# Editing a minibinder against a NifU-like domain

A cysteine sits in a loop between two strands of the target, flanked by alanine and glycine, residues that leave the backbone around it accessible. The target is a NifU N-terminal domain-containing protein of the NIF iron-sulfur cluster assembly system, from Rhabditida, and the sequence may cover just one domain. The binder was a helical design of 81 residues. All structures and binding outcomes here came from computation rather than measurement.

Target sequence: MAFRLVPSTVRALSCPKVPLVTSTAKYHEKVIDHYENPRNVGALDKNDPNVGTGIVGAPACGDVMKLQIKVDENGKIVDAKFKTFGCGSAIASSSLATEWIRGKTIEYAGSIKNDQIAKELCLPPVKLHCSMLAQDAIEAALKDYKKKQGTKETAAGGESN

Starting binder: PSEKEEMIAIFRKYLLKMFKKMGKEELFEKKADKFLKKVEAGEFDEDLYEEVLEEFADEEEEIRKVMSDVLDMLLDFLENQ

In silico complex, binder last:
Amino acid sequence: MAFRLVPSTVRALSCPKVPLVTSTAKYHEKVIDHYENPRNVGALDKNDPNVGTGIVGAPACGDVMKLQIKVDENGKIVDAKFKTFGCGSAIASSSLATEWIRGKTIEYAGSIKNDQIAKELCLPPVKLHCSMLAQDAIEAALKDYKKKQGTKETAAGGESN
Amino acid sequence: PSEKEEMIAIFRKYLLKMFKKMGKEELFEKKADKFLKKVEAGEFDEDLYEEVLEEFADEEEEIRKVMSDVLDMLLDFLENQ
Repeated sequence: MAFRLVPSTVRALSCPKVPLVTSTAKYHEKVIDHYENPRNVGALDKNDPNVGTGIVGAPACGDVMKLQIKVDENGKIVDAKFKTFGCGSAIASSSLATEWIRGKTIEYAGSIKNDQIAKELCLPPVKLHCSMLAQDAIEAALKDYKKKQGTKETAAGGESN
Repeated sequence: PSEKEEMIAIFRKYLLKMFKKMGKEELFEKKADKFLKKVEAGEFDEDLYEEVLEEFADEEEEIRKVMSDVLDMLLDFLENQ
């Protein structure tokens, strides 16, 4: 019967102290949400002239992020997709970034800075490079899109710089 | 180092990390590392891509998926240069 009070021990073993204190106290709800329910995972057709593709990597950790945008004739991002090889913070940063830019202009997307992403996700100092990688991915996708628009304009009889 | 060289080094680091996680560091050294060395030497083309997929054909599905994902991403990166 004294060992049937193991429920106290089982309660202590299954108590939030072991798993929840360590995990929950250190990680923001939005990181967990984006990690477990990533938005906009997938791919767009990289050969579509209206799709910009950015592929960037972080030398320190080996994280790689692909971010793609589809832009309409008004400069609006009508679709955004990502695929990320990396830690949970890298996945959360790409997921948040695609969520923020979808439905917005390419000018708005170009204004997003890593500080905004890091603040929203409450990233710890050791994970701040994940937010920079997300900013770099957006910038690379915009650069690729603008390059395609220059080529498309040239083929259509126009040229832009 | 060039953007190409830097990105290949990043892919190398990612692959090594994944192979270590799967307990397959020796397999990385035997097969994956030599592919990356050929890419660094400028030898990446469709023939090398197919050769690597064939070399890993007998491996576990998780390993094959990691390799194919990296090959696809690397090809996408090089085509966008």

At the start, the binder's first helix ran along the target from Ile55 to Val64, taking in the loop around Cys61. Its fourth helix lay across Ile55 and Phe85 and presented acidic side chains to the target's Lys46, Lys66 and Lys83. Each mutant was built on the running best and compared with it.

## Mutant 1

The lysine 17 to valine variant was predicted to bind the target far worse. In the first helix, Lys17 had hydrogen-bonded to the backbone of the target's Cys61 and formed a salt bridge with Asp63. Valine is short and nonpolar, and its side chain can do neither. That probably explains the loss, although the mutant gave no reliable pose to inspect.

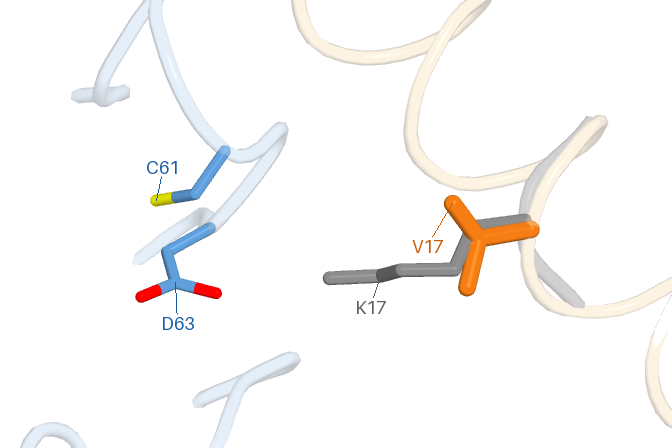
Lysine 17 to valine, laid onto the earlier pose near Cys61 and Asp63, with the old side chain gray, the new one orange and target residues blue. Here and below, any dashes link polar atoms that lie close in one sampled model; some don't hold up in repeat predictions, and the text doesn't count them.

## Mutant 2

Isoleucine 10 to arginine, phenylalanine 11 to alanine and aspartate 69 to histidine made a much weaker predicted binder than the running best. Ile10 had rested on the target's Gly57, Ala58, Pro59 and Gly62, Phe11 on Val64, and Asp69 had paired with Lys83. No convincing complex emerged. Crowding the loop with arginine, removing a ring and giving up a salt bridge could each have contributed.

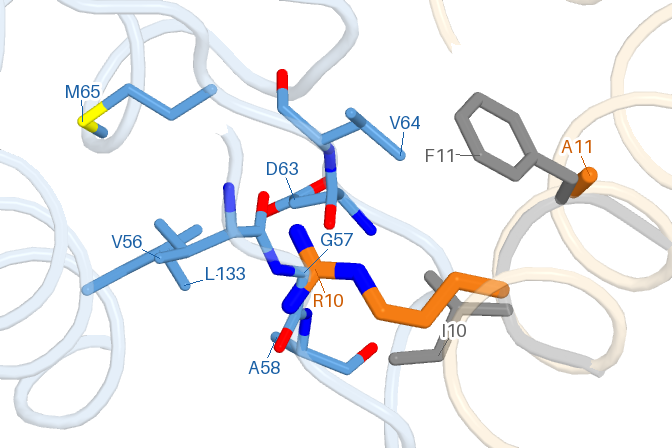
Isoleucine 10 to arginine and phenylalanine 11 to alanine, laid onto the earlier pose beside the target's Gly57, Ala58 and Val64.

## Mutant 3

When tyrosine 14 to tryptophan, aspartate 69 to leucine and methionine 73 to tyrosine were modeled, the complex was greatly destabilized. All three original residues had touched the target's Phe85, with Met73 also reaching Ile55, Lys66 and Lys83. Larger rings may not have fitted there, and leucine cannot form a salt bridge. The placement of the binder was too uncertain to say more.

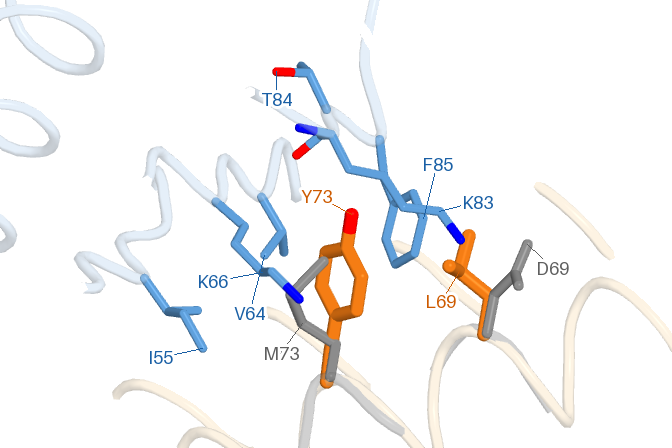
Methionine 73 to tyrosine and aspartate 69 to leucine, laid onto the earlier pose by the target's Ile55, Lys83 and Phe85.

## Mutant 4

The asparagine 80 to tyrosine variant was predicted to bind about as well as the running best. At the end of the fourth helix, Asn80 had only grazed the target's Thr53 and Asp144. Tyrosine lay against Lys46 and Thr53, hydrogen-bonding to the backbone of the former and to the latter. Exposed hydrogen bonds often just replace bonds to water, which may be why they brought no gain. The edit was not kept.

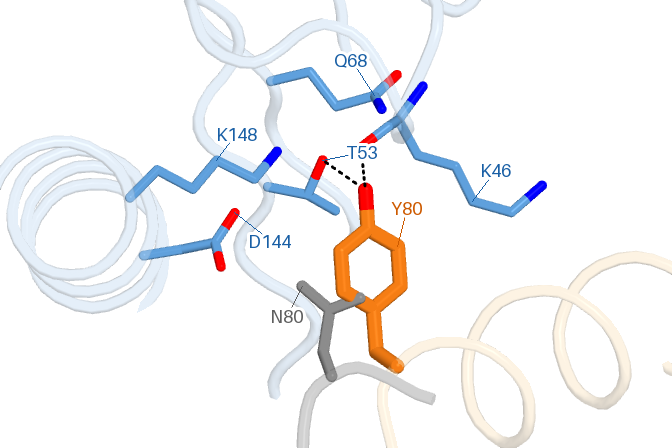
Asparagine 80 to tyrosine, with the target's Lys46, Thr53 and Asp144.

## Mutant 5

Isoleucine 10 to alanine with lysine 17 to arginine gave a far stronger predicted binder. Ala10 stayed on the target's Gly57 and Ala58 but let go of Pro59 and Gly62. Arg17 kept the interactions with Cys61 and Asp63 and added a hydrogen bond to the Gly62 backbone, as its broad guanidinium group allows.

Elsewhere, the binder's Glu6 and Ala9 settled on Pro59 and Tyr14 reached Gly86, while Lys13 lost its hydrogen bond to Pro59. A smaller residue at position 10 may have let the helix reseat, but the two edits were not tested separately. Both were carried forward.

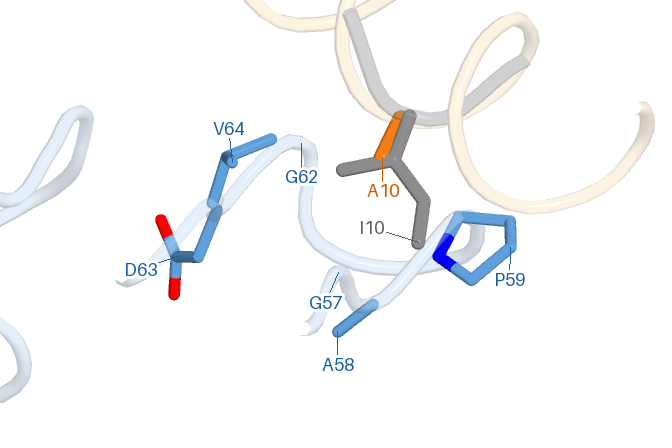
Isoleucine 10 to alanine, with the old binder laid onto the new pose beside the target's Gly57, Ala58, Pro59 and Gly62.

## Mutant 6

Modeling isoleucine 8 to valine, tyrosine 14 to phenylalanine and glutamate 55 to serine stabilized the complex. Binder positions 8 and 55 had no persistent contact with the target before or after. Phe14 covered the target's Gly62, Phe85 and Gly86 just as tyrosine had. Shedding a hydroxyl might suit that patch, but the contacts did not explain the gain. All three edits joined the running best.

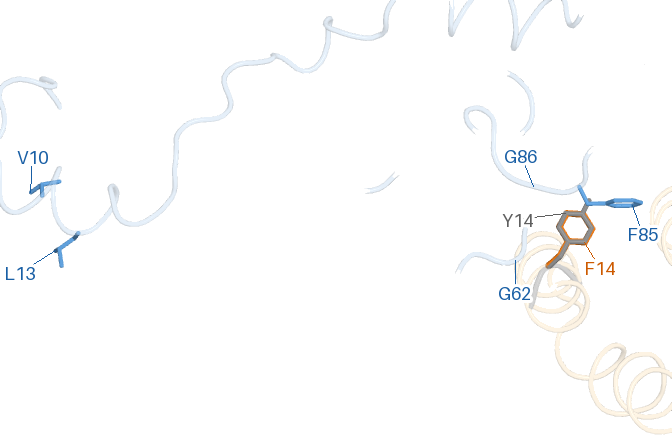
Tyrosine 14 to phenylalanine, with the target's Gly62, Phe85 and Gly86.

## Mutant 7

The variant with phenylalanine 14 to serine and arginine 17 to asparagine was expected to bind worse. Ser14 hydrogen-bonded to the backbone of the target's Gly62 but no longer reached Phe85 or Gly86. Asn17 held on to Cys61 and lost Gly62 and Asp63. The binder's Met18 came onto Phe85 as Phe11 left it. The shorter side chains apparently could not make up for the ring and the positive charge.

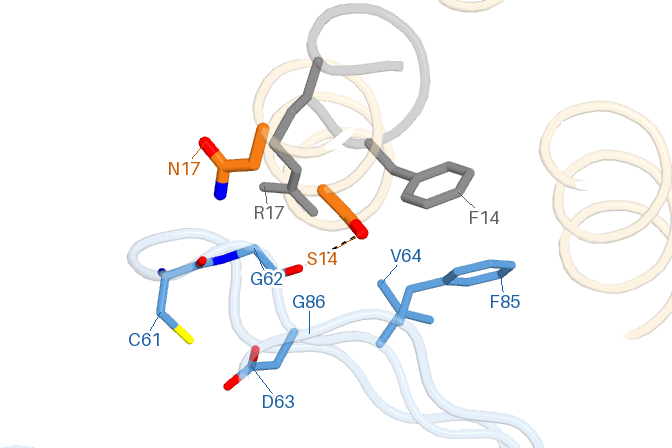
Phenylalanine 14 to serine and arginine 17 to asparagine, with the target's Cys61, Gly62, Asp63 and Phe85.

## Mutant 8

Phenylalanine 11 to tryptophan with aspartate 69 to glycine produced a much weaker binder in the prediction. Trp11 touched the target's Val64 and Phe85, as phenylalanine had. Gly69 lost the salt bridge to Lys83 and the packing against Phe85, and neighboring Val70 also came off that ring. The visible damage centered on the glycine, a poor helix former, though the bulkier tryptophan could have shared the blame.

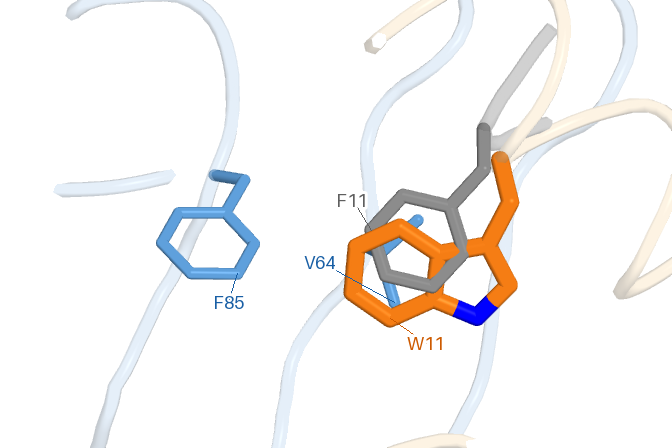
Phenylalanine 11 to tryptophan, with the target's Val64 and Phe85.

## Mutant 9

With aspartate 69 to asparagine and asparagine 80 to aspartate, the modeled complex was strongly destabilized. Asn69 remained on the target's Phe85 but lost Lys83, while Asp80 only brushed Lys46, Thr53 and Ile55. Asparagine has nearly the shape of aspartate, which suggested that charge mattered at position 69. The new acid at 80, in a spot near the target's Asp144, may have added its own penalty.

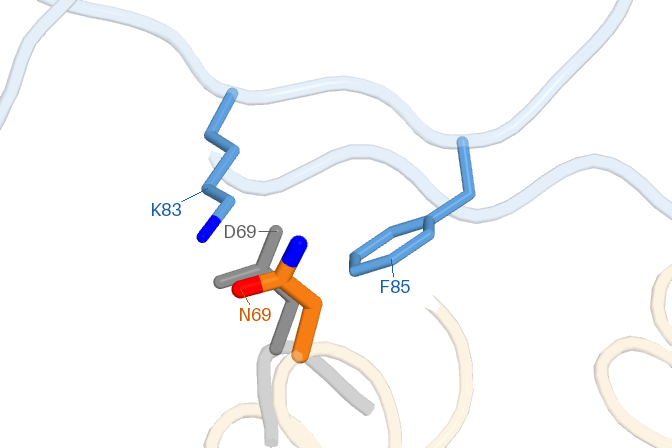
Aspartate 69 to asparagine, with the target's Lys83 and Phe85.

## Mutant 10

The variant carrying alanine 10 to glycine and lysine 13 to glutamate was predicted to bind far worse. Gly10 merely skimmed the target's loop. Lys13 had lain along Ala60, Cys61 and Gly62 and hydrogen-bonded to the Ala60 backbone, whereas glutamate touched only Gly62. The binder's Arg17 also lost its salt bridge to Asp63. Glutamate cannot donate a hydrogen bond to a carbonyl, and glycine removed a packing methyl, so both plausibly loosened the helix.

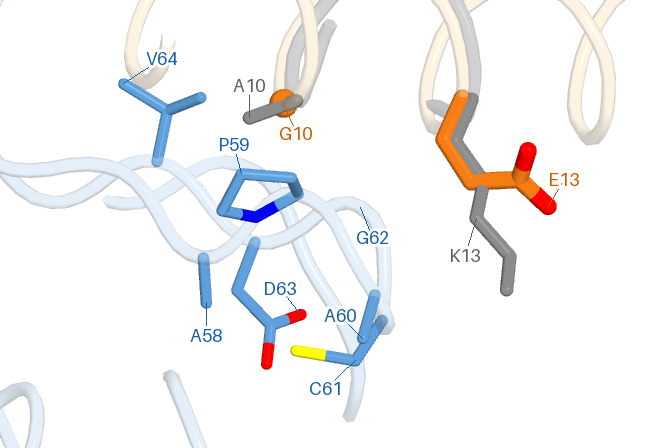
Alanine 10 to glycine and lysine 13 to glutamate, with the target's loop from Ala58 to Asp63.

## Mutant 11

Alanine 10 to proline with phenylalanine 11 to tyrosine made a far weaker predicted binder than the running best. Pro10 added contacts with the target's Pro59 and Val64, but Tyr11 lost Phe85. Earlier in the helix, the binder's Met7 left Ile55 and Val56, and Glu6 left Pro59. Proline lacks the amide hydrogen a helix needs and may have distorted this stretch. A new hydrogen bond from Asn80 to the target's Asp144 did not compensate.

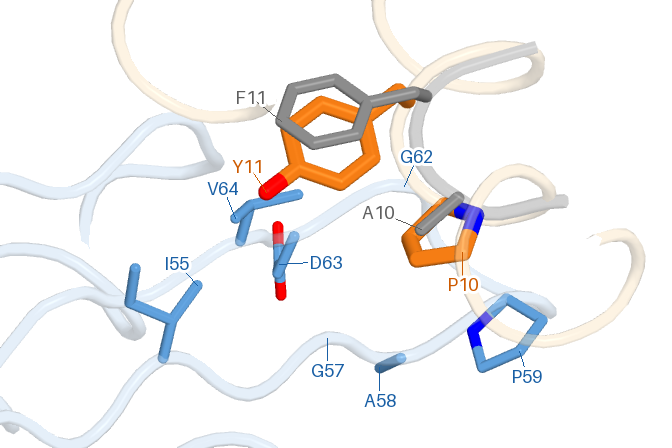
Alanine 10 to proline and phenylalanine 11 to tyrosine, with the target's Gly57, Ala58, Pro59 and Val64.

## Mutant 12

When aspartate 69 to alanine was modeled alone, the complex was destabilized. Alanine still touched the target's Phe85 but lost Lys83. The binder's Lys65 no longer sat near Lys83 either, yet relieving that like-charge approach did not offset the loss. Since alanine is comfortable in a helix, the missing salt bridge was the likeliest cause, consistent with every other replacement at this position.

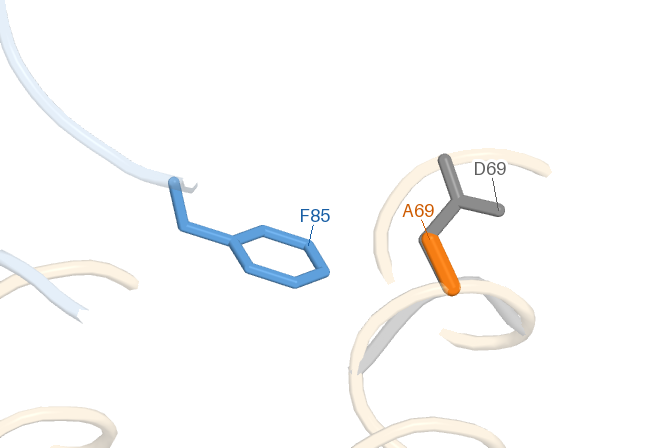
Aspartate 69 to alanine, with the old binder laid onto the new pose beside the target's Phe85.

## Mutant 13

The asparagine 80 to methionine variant was predicted to bind the target better. Where asparagine had made only glancing contact, methionine lay against the target's Thr53, Ile55 and Asp144, and the binder's Asp76 gained packing against Lys46. A flexible nonpolar chain probably extended the hydrophobic cover over Ile55, which tyrosine had missed and aspartate had only brushed. This mutant became the running best.

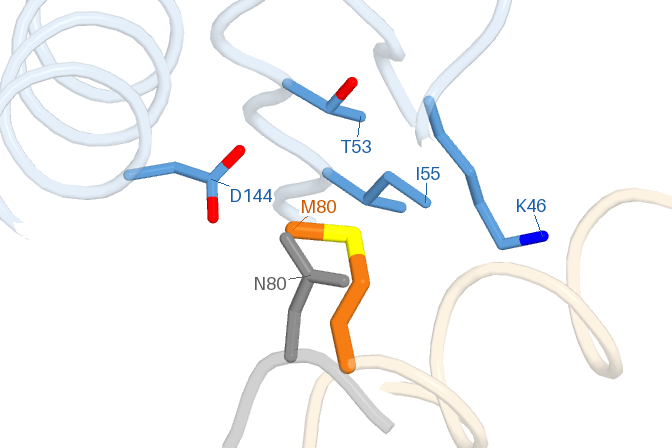
Asparagine 80 to methionine, with the target's Lys46, Thr53, Ile55 and Asp144.

## Mutant 14

Aspartate 76 to tyrosine gave a much weaker predicted binder. From the fourth helix, Asp76 had formed salt bridges with both Lys46 and Lys66 of the target. The mutant could not be placed with any confidence, but a large neutral ring is presumably a poor substitute for a compact acid between two positive charges.

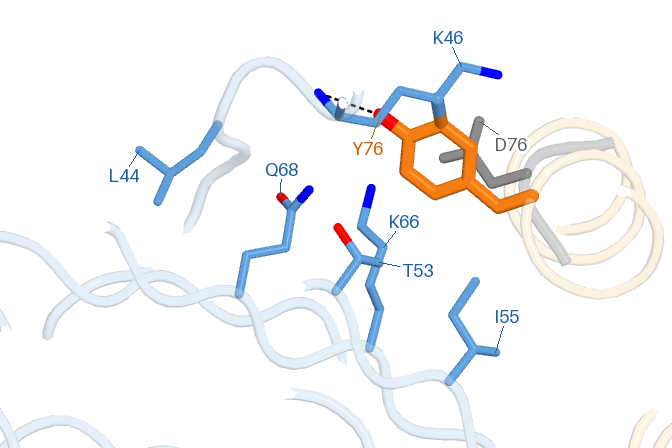
Aspartate 76 to tyrosine, with the target's Lys46, Ile55 and Lys66.

## Mutant 15

Lysine 13 to asparagine, valine 70 to tryptophan and aspartate 76 to glutamine together destabilized the modeled complex. Asn13 hydrogen-bonded to the backbone of the target's Pro59 but gave up Ala60, Cys61 and Gly62. Trp70 touched Phe85 as valine had, while the binder's Phe11 lost that contact. Gln76 stayed against Lys46 and hydrogen-bonded to Lys66, without either salt bridge. The lost charges were likely contributors, though no single edit could be blamed.

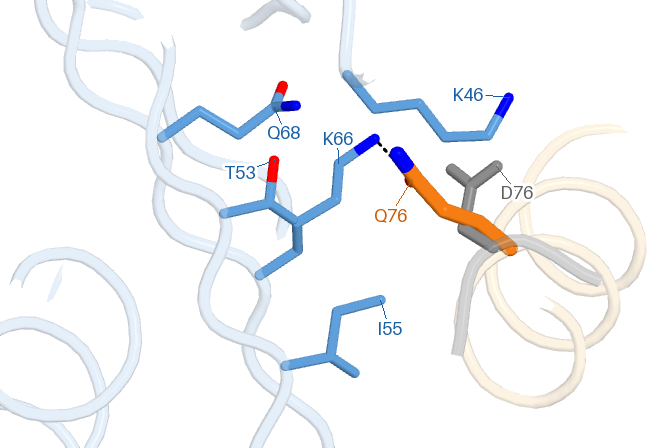
Aspartate 76 to glutamine, with the target's Lys46 and Lys66.

## Mutant 16

The variant with methionine 7 to arginine, alanine 9 to glycine and phenylalanine 14 to tryptophan was computed to bind far worse. Met7 had spanned the target's Ile55, Val56, Gly57 and Val64, and arginine made no lasting contact in its place. Gly9 scarcely reached Pro59. Trp14 kept Phe85 but lost Gly62 and Gly86, and the binder's Arg17 lost its hydrogen bond to Gly62. A charge probably suited the nonpolar strand poorly, and the larger ring may have disturbed the fit at the loop.

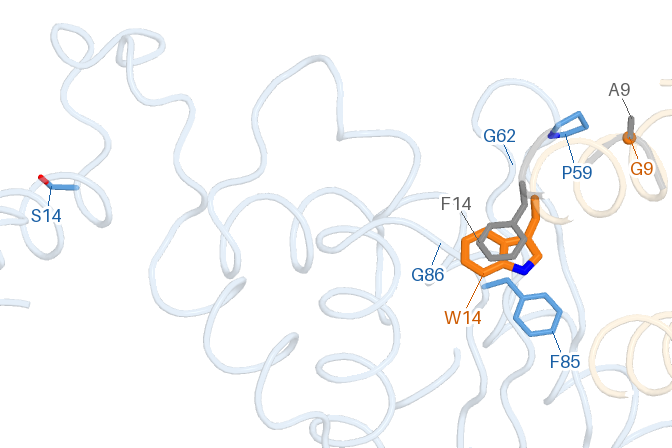
Phenylalanine 14 to tryptophan and alanine 9 to glycine, with the target's Pro59, Gly62, Phe85 and Gly86.

## Mutant 17

Glutamate 6 to glycine, arginine 17 to threonine and methionine 73 to arginine yielded a far weaker predicted binder, with no dependable pose. Glu6 had rested on the target's Pro59, and Arg17 had hydrogen-bonded to Cys61 and Gly62, probably beyond threonine's reach. Arginine at 73 would also bring positive charge close to the target's Lys66 and Lys83, where methionine had packed.

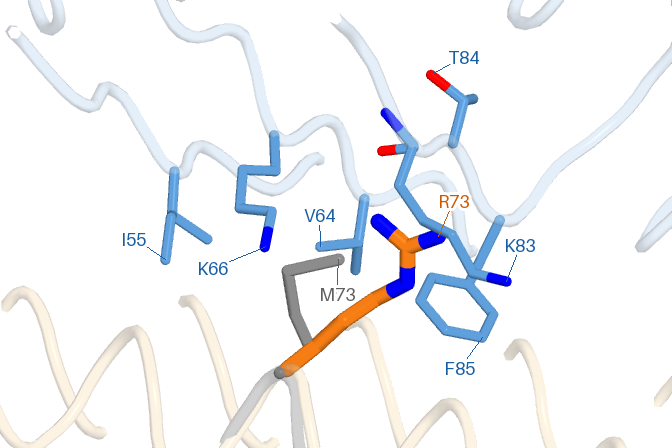
Methionine 73 to arginine, laid onto the earlier pose among the target's Ile55, Lys66, Lys83 and Phe85.

## The final design

The best design overall was mutant 13, which had a confidently modeled interface and was predicted to bind far better than the start. It carried isoleucine 8 to valine, isoleucine 10 to alanine, tyrosine 14 to phenylalanine, lysine 17 to arginine, glutamate 55 to serine and asparagine 80 to methionine.

Final binder: PSEKEEMVAAFRKFLLRMFKKMGKEELFEKKADKFLKKVEAGEFDEDLYEEVLESFADEEEEIRKVMSDVLDMLLDFLEMQ

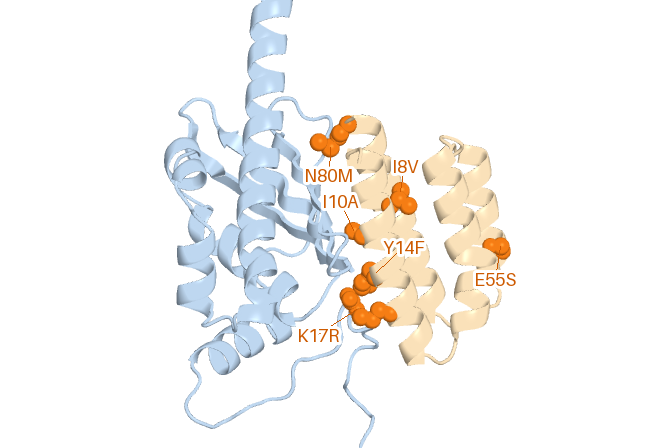
The whole final complex, with the target pale blue, the binder pale orange and side chains that differ from the start as orange spheres.

## What this target wants

Along the target's Cys61 loop, the predictions favor long, basic side chains at binder positions 13 and 17 that can hydrogen-bond to the backbone. Arg17 kept those bonds in the final model, although its salt bridge to Asp63 did not persist. Alanine was favored at position 10, while mutants with glycine, proline or arginine there fared badly, always alongside other edits.

Over the target's Ile55, Val64 and Phe85, the predictions favor nonpolar side chains of moderate size: the binder's Met7, Phe11, Phe14, Val70, Met73 and Phe77, extended by Met80. Combinations that put larger rings or arginine into this core consistently lost ground.

For the target's lysines, they favor acids: the binder's Asp69 facing Lys83, and Asp76 between Lys46 and Lys66, with Glu79 also pairing with Lys46. Single edits supported both aspartates, as they did a basic residue at 17. On these predictions, the things to avoid are neutralizing those charges, crowding the core and putting glycine or proline into the contact helices.